# Designing a minibinder for an SCP domain-containing protein

A loop phenylalanine, ringed by side chains from a small binder, is the landmark of this site on an SCP domain-containing protein. Structures and outcomes here are all computed by prediction, and none is measured.

Target sequence: MRLSSILTLATAGMATAAPAELQQRPRGNFKAEMLAAHNFFRGQHGANPLSWKGNLASKAQDWADTCRWSHDSAGENLAAGTGLASWGSFVNLWGAERTKYNWADPGFSPDTGHFTQVVWKATQSFGCGWNTCRGGKGKASGVYVVCKYAPAGNYVGQFADNVGEQTEGEASDVWHK

Starting binder: MAKNKDGTRRSSFVLKFPNAEVAEEIIKKWFPDVPNYTFDEETGRFYLLDEDGELVLDEDGNPISPTDDDASYDEDVR

Predicted complex (target, then binder):
């Protein structure tokens, strides 16, 4: 049985099946915020700024439009959520993982894999898309953001060369509009 | 700040490996509770297998990866 009994399915909130209720999407400029937030974290970690690439953005948008909670290629970060005030807040979810990164032993950890892609030095370009998704099995719920990166990061064995220590600001900093 | 507390925020990433031996080491270290899996070098991911050695599929027919499990964020994530 699910956490609650079937009787809780009859409650107004659960019976309407709106746990992935329509969350208002952020209102800012999507491309501008995704660029600024990525390049904020990259600047603090000594990585060159990323360039936006239209074909990556188009592919990311196509994937976001499926609402599938799945990856179709390497070099991808996904996020889905509700209650985020800005597009850059989605990047902050990824970048804030840096407080968990083991600088004494650079490498993969499941807790930091989004951060490492955001700041991956060898990555030169990216593009993102988004949609509002209703949820369901195998589907994103809420505001769904897909970013695609080229060259792909998170190549095991290359973390030490591609994930630089923070040289500016504080580990707790996030991007602000 | 009005944020959901229910773990409605989730993220997923892709990890790429140079070969299956390195992938096996990482999977055993970080995903030790996955009893049956297969590694796909083309996607750089591993996928669950059932007891019969077949891919575990979602209702849309897509293979399920342990790395697609929800990573929930605290409400204070900015």
């Amino acid at each position: 049985m699910r956490l609650s009994s079937i009787l809780t399915l009859a409650t107004a909130g659960m019976a309407t099946a709106a746990p992935a209720e329509l969350q208002q999407r952020p209102r800012g400029n999507f491309k501008a915020e995704m660029l600024a937030a990525h390049n904020f974290f990259r600047g603090q970690h000594g990585a060159n700024p990323l360039s936006w690439k239209g074909n990556l953005a188009s592919k990311a948008q196509d994937w976001a439009d499926t609402c599938r909670w799945s990856h179709d290629s390497a070099g991808e970060n996904l996020a889905a959520g509700t209650g985020l005030a800005s597009w850059g807040s989605f990047v902050n979810l990824w970048g804030a993982e840096r407080t968990k990164y083991n600088w004494a032993d650079p490498g993969f950890s499941p807790d930091t894999g989004h951060f490492t892609q955001v700041v991956w030095k060898a990555t030169q370009s990216f593009g993102c898309g988004w949609n509002t998704c209703r949820g369901g099995k195998g589907k994103a719920s809420g505001v769904y953001v897909v970013c695609k990166y080229a060259p792909a990061g998170n190549y095991v064995g290359q973390f030490a060369d591609n994930v630089g220590e923070q040289t500016e600001g504080e580990a707790s900093d996030v991007w602000h509009k | 700040m009005a944020k959901n507390k229910d773990g409605t925020r989730r993220s997923s990433f892709v990890l790429k490996f140079p070969n299956a031996e390195v992938a096996e080491e990482i999977i055993k270290k970080w995903f030790p509770d996955v009893p049956n899996y297969t590694f796909d070098e083309e996607t750089g991911r591993f996928y669950l297998l059932d007891e019969d050695g077949e891919l575990v599929l979602d209702e849309d027919g897509n293979p399920i990866s342990p790395t697609d499990d929800d990573a929930s964020y605290d409400e204070d994530v900015r």

The binder's first strand pairs with the target's backbone at Leu78 and Ala80. Binder residues 13, 15, 26, 30 and 31 surround that phenylalanine, the target's Phe108. Each mutant is compared with the template, the best design so far.

## P18L

Does P18L improve predicted binding? No, it declines, and the template stays. The binder's loop residue Pro18 rests against the target's Tyr155 and Val156, whereas the leucine mutant finds no reliable pose. Proline's rigid ring may hold this loop in shape.

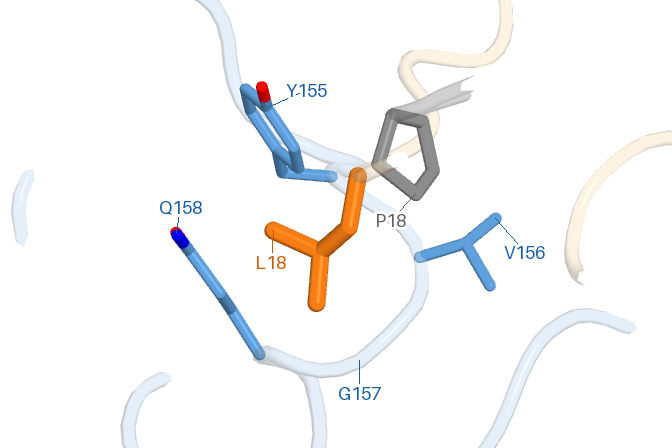
P18L near the target's Tyr155 and Val156, with the old side chain gray, the new one orange and target residues blue. Only one of the repeated predictions is pictured each time, with dashes for its possible hydrogen bonds; the text counts only contacts that most of the models share.

## S11A+F13Y+K16Q

Does S11A+F13Y+K16Q reduce predicted affinity? No, affinity seems to increase, and this becomes the template. On the binder's strand, Ala11 gives up serine's hydrogen bond to the target's Trp94 but still touches His114. Tyr13 keeps phenylalanine's packing and adds a hydrogen bond to the target's Pro110 backbone. In the following loop, Gln16 adds contacts with the target's Ala74 and Gly153. The new hydrogen bonds may help, but the pose also shifts, and no substitution can be credited alone.

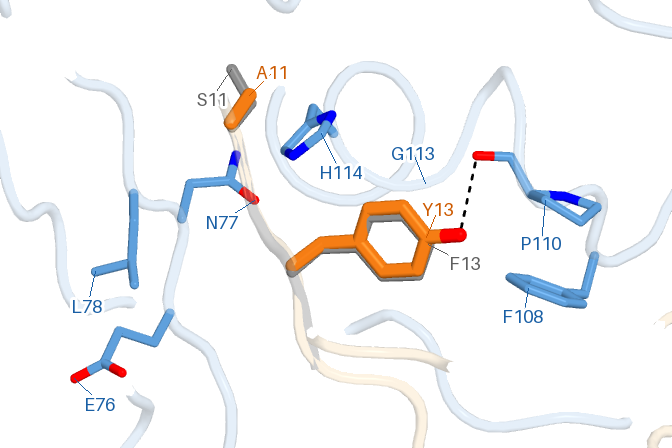
F13Y and S11A with the target's Leu78, Phe108, Pro110 and His114.

## A11L+Y13W+V22L+D68V

Is A11L+Y13W+V22L+D68V bad news for predicted binding? No, it is about neutral, and the template stands. Binder Leu11 reaches further, to the target's Ala79, Leu93 and Trp94, while Trp13 preserves tyrosine's contacts. Helix residue 22 still meets the target's Val156, and loop residue 68 remains peripheral. The pose shifts and contacts elsewhere are lost, perhaps offsetting the extra packing.

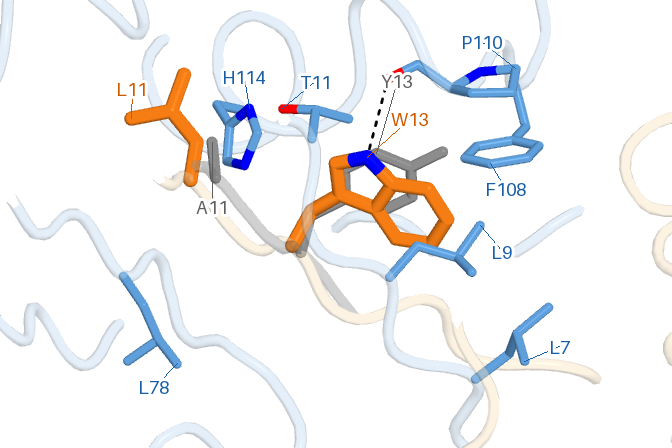
Y13W and A11L with the target's Leu9, Thr11, Phe108 and His114.

## R10D+L15D+F31W+R45Y

Is R10D+L15D+F31W+R45Y predicted to be favourable or unfavourable? Strongly unfavourable, so it is dropped. No dependable pose emerges. In the template, binder Arg10 lies against the target's Trp69, Leu15 and Phe31 against Phe108, and Arg45 only grazes His71. Putting a charge into Leu15's hydrophobic niche is a plausible cause, though it is not isolated.

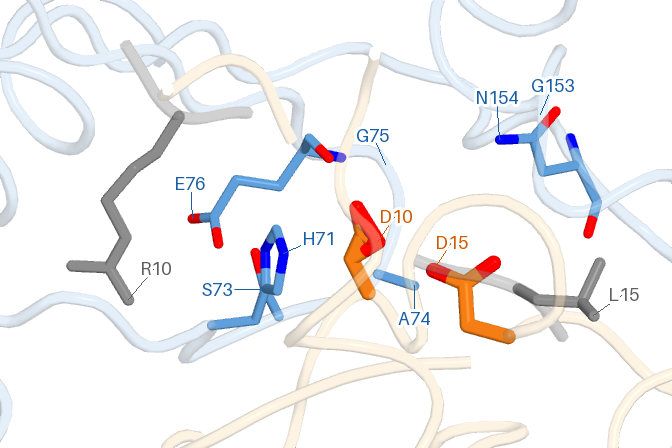
R10D and L15D laid onto the template's pose, near the target's His71, Ala74 and Asn154.

## T8E

Does T8E improve on the template's predicted binding? No, the two are on a par, and threonine stays. Either side chain on this binder loop merely brushes the target's Ala80, Gly81 and Thr82, so little is at stake.

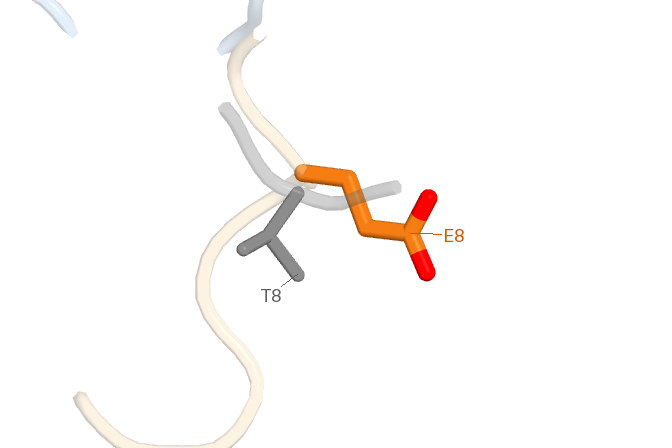
T8E, with no target residue close enough to draw.

## F17A

Does F17A lower predicted affinity? No, it appears to rise, giving a new template. Binder Phe17 packs against the target's Val156, which alanine hardly reaches. Neighbouring Pro18 now packs there, although Gln16 loses its bond to the target's Gly153. Removing the bulky ring may let the loop settle better.

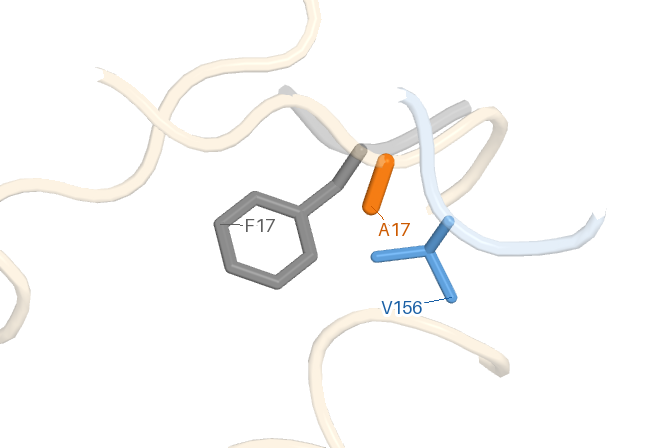
F17A beside the target's Val156.

## D58N

Is D58N bad news for modelled binding? No, binding rises, and the substitution is kept. Binder loop residue 58 loses its charge and its hydrogen bond to the target's Ser70, while the binder's Asp69 gains packing and a hydrogen bond with the target's Trp69. The benefit may therefore be indirect.

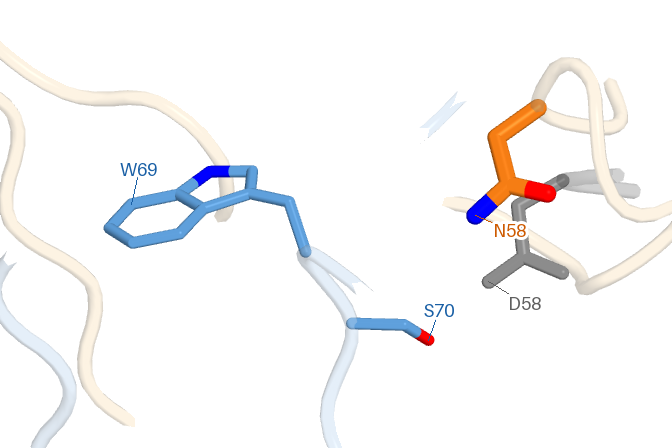
D58N beside the target's Trp69 and Ser70.

## R9Q+Y13W+R45M

Do the predictions favour R9Q+Y13W+R45M? No, it is very unfavourable and is discarded. The mutant has no convincing pose. In the template, binder Arg9 packs on the target's Leu84, Tyr13 sits among Phe108, Pro110 and His114, and Arg45 makes only faint contact. An earlier mutant tolerated Trp13, so losing the arginines may matter, but the cause is unresolved.

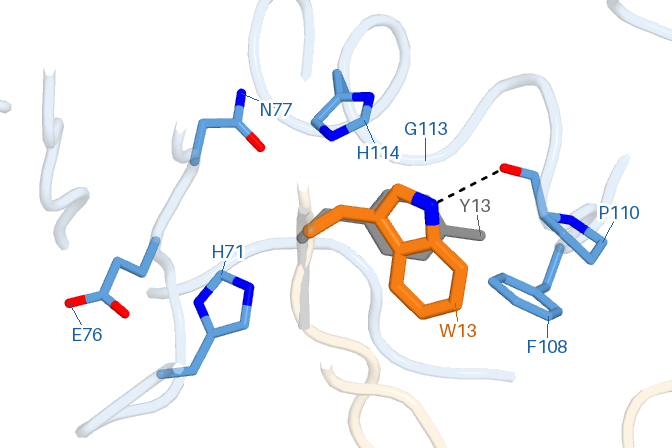
Y13W among the target's His71, Phe108, Pro110 and His114.

## T8E

On this template, does T8E improve predicted binding? No, it is about level and is not adopted. Binder Glu8 now forms a hydrogen bond to the target's Thr82, which threonine only skims. An exposed bond competes with water and may be worth little.

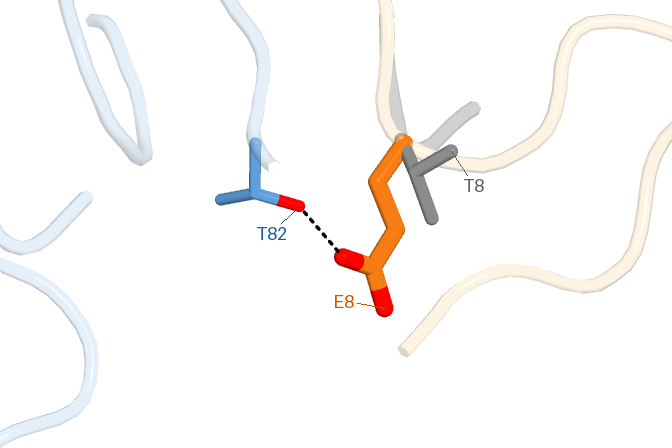
T8E beside the target's Thr82.

## A11E+L15Q+N62L

Does A11E+L15Q+N62L reduce predicted affinity? Yes, it seems to fall sharply, and the template remains. No trustworthy pose is found. Binder Ala11, against the target's His114, becomes charged, and Leu15, among Phe108, Val156 and Phe159, becomes polar. Either could be costly to bury, whereas Asn62 has little contact to lose.

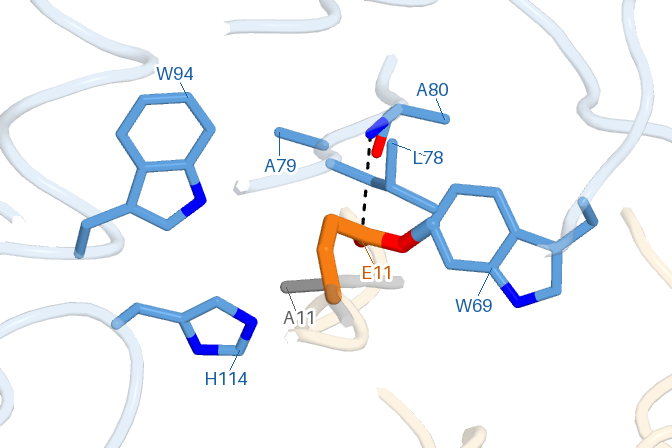
A11E near the target's Leu78, Trp94 and His114.

## T8E+D60L+N62D+A71S

Is T8E+D60L+N62D+A71S bad news for predicted binding? No, binding rises, and the whole set enters the template. Binder residue 60 trades its salt bridge with the target's Arg68 for packing against Arg68, Gly138 and Lys139. Asp62 takes over the bridge and, unlike asparagine, bonds to the target's Ser70. Binder Glu8 and Ser71 stay marginal, and Asp69 loses the target's Trp69. Adding packing while preserving the charge pair probably helps, though neither change is tested alone.

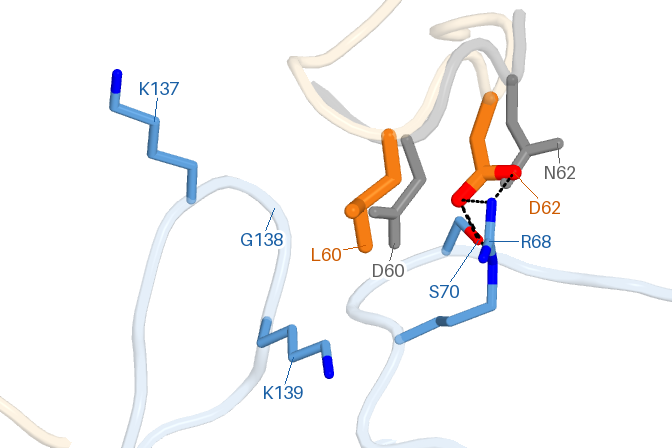
D60L and N62D with the target's Arg68, Ser70, Gly138 and Lys139.

## K29E+F31L+R78D

Is K29E+F31L+R78D expected to help or harm binding? It is unfavourable and is set aside. Binder Leu31 lacks phenylalanine's packing on the target's Phe108 and Pro110, and helix residue 29 loses a faint contact with Asp105. The binder's terminal residue 78 swaps the target's Asn92 and Val174 for Leu84, Ala85 and Ser89. The lost aromatic packing is a likely contributor.

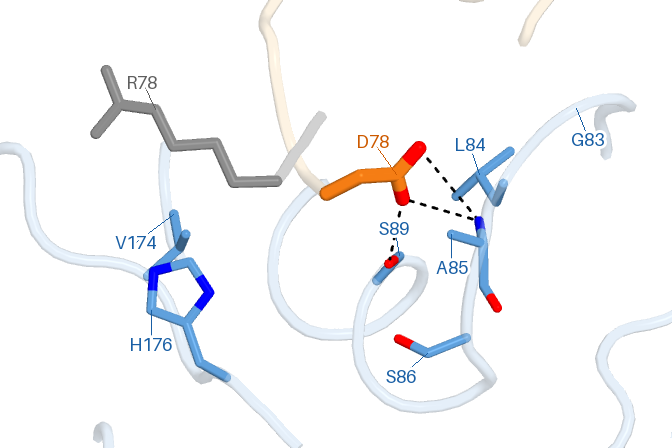
R78D near the target's Leu84, Ala85, Ser89 and Val174.

## S12E+K29H+N58Q+Y73F

Does S12E+K29H+N58Q+Y73F improve predicted binding? No, it declines steeply, and the template holds. The mutant cannot be placed with confidence. Binder Ser12 sits among the target's Trp69, His71 and Leu78, hydrogen-bonding to His71, and glutamate may not fit there. The other changes look milder: binder residues 29 and 58 are peripheral, and Phe73 retains the ring that meets the target's Leu93.

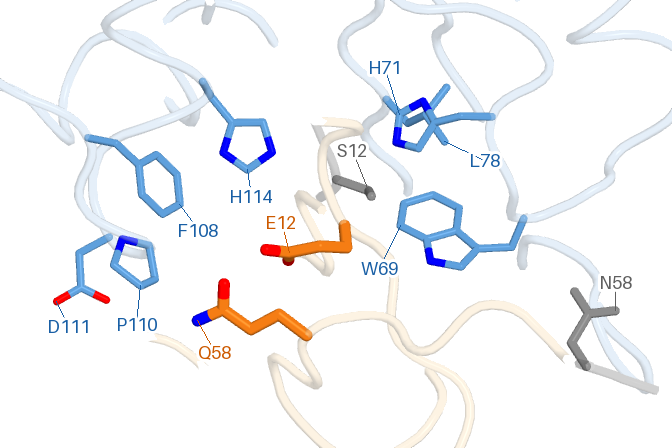
S12E and N58Q laid onto the template's pose, near the target's Trp69, His71 and Leu78.

## L15P

Does L15P reduce predicted affinity? Yes, drastically, so leucine stays. Binder Leu15 contacts the target's Phe108, Asn154, Val156 and Phe159, while the proline mutant has no credible pose. Proline is shorter and constrains the backbone. Together with the aspartate and glutamine mutants, this suggests the niche needs leucine's hydrophobic reach.

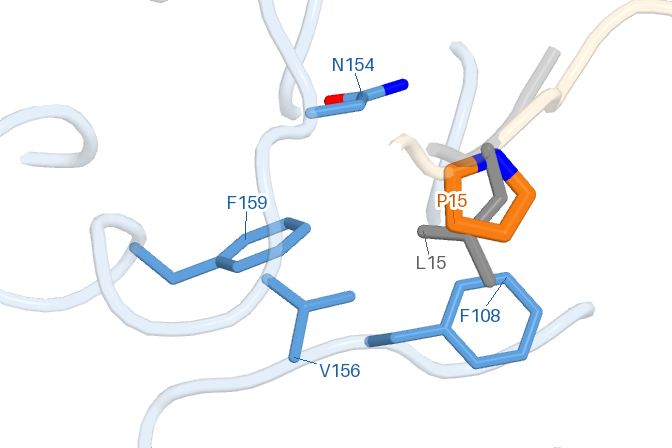
L15P among the target's Phe108, Asn154, Val156 and Phe159.

## A17V

Is A17V bad news for computed binding? No, it is neutral, and alanine remains. Binder Val17 regains packing on the target's Val156, while distant contacts with Leu93 and Asn92 disappear. This position apparently accepts small side chains without rewarding extra contact.

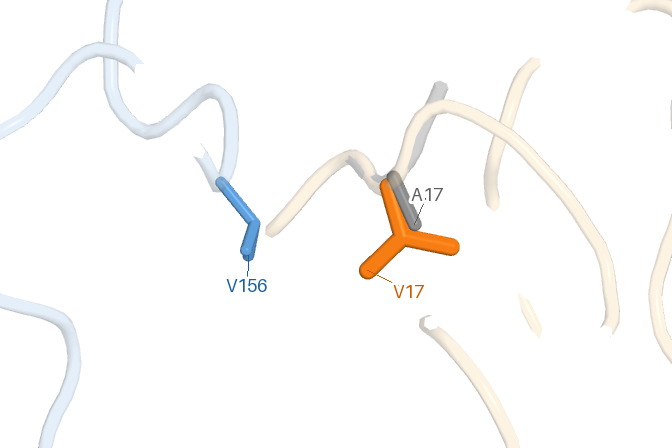
A17V beside the target's Val156.

## R10N

Is R10N predicted to be favourable or unfavourable? Neither, as it looks neutral, so the template is unchanged. Like arginine, binder Asn10 touches the target's Trp69 and pairs with the Ala80 backbone. Positive charge seems dispensable here, despite small contact losses elsewhere.

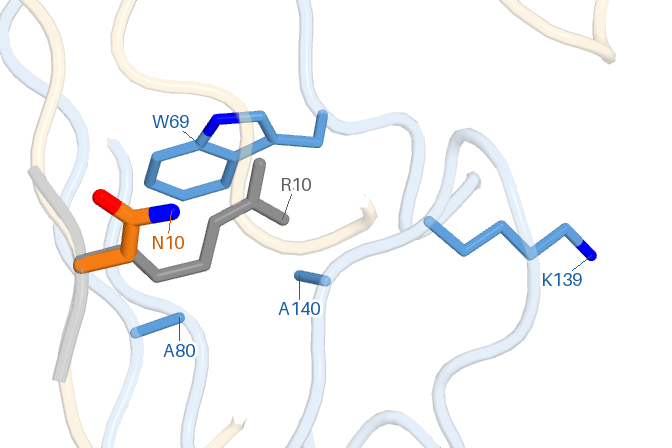
R10N near the target's Trp69 and Ala80.

## What this target wants

The best design carries T8E+S11A+F13Y+K16Q+F17A+D58N+D60L+N62D+A71S. It is predicted to bind far better than the start, with a confidently modelled interface.

Final binder: MAKNKDGERRASYVLQAPNAEVAEEIIKKWFPDVPNYTFDEETGRFYLLDEDGELVLNELGDPISPTDDDSSYDEDVR

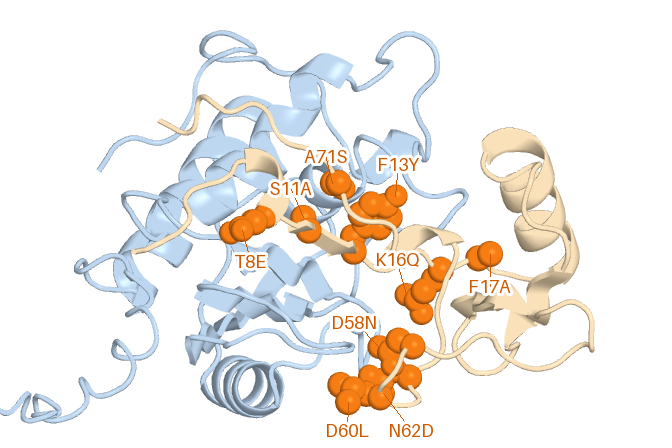
The final complex, with the target pale blue, the binder pale orange and side chains that differ from the start as orange spheres.

The predictions favour a binder whose residues 10, 12 and 16 pair with the target's backbone, and which encloses the target's Phe108 in hydrophobic side chains. Leucine at binder position 15 has the clearest support, accompanied by Ile26 and aromatic rings at 13, 30 and 31. The favoured designs also have an uncharged residue at 11, serine at 12, alanine or valine at 17, proline at 18 and asparagine at 58. Leu60 and Asp62 offer the target's Arg68 both packing and a complementary charge.

The predictions argue against proline at binder position 15, phenylalanine at 17 and leucine at 18. Less certainly, because these come only in combinations, they disfavour polar residues at 15, glutamate at 11 or 12, and replacing Phe31.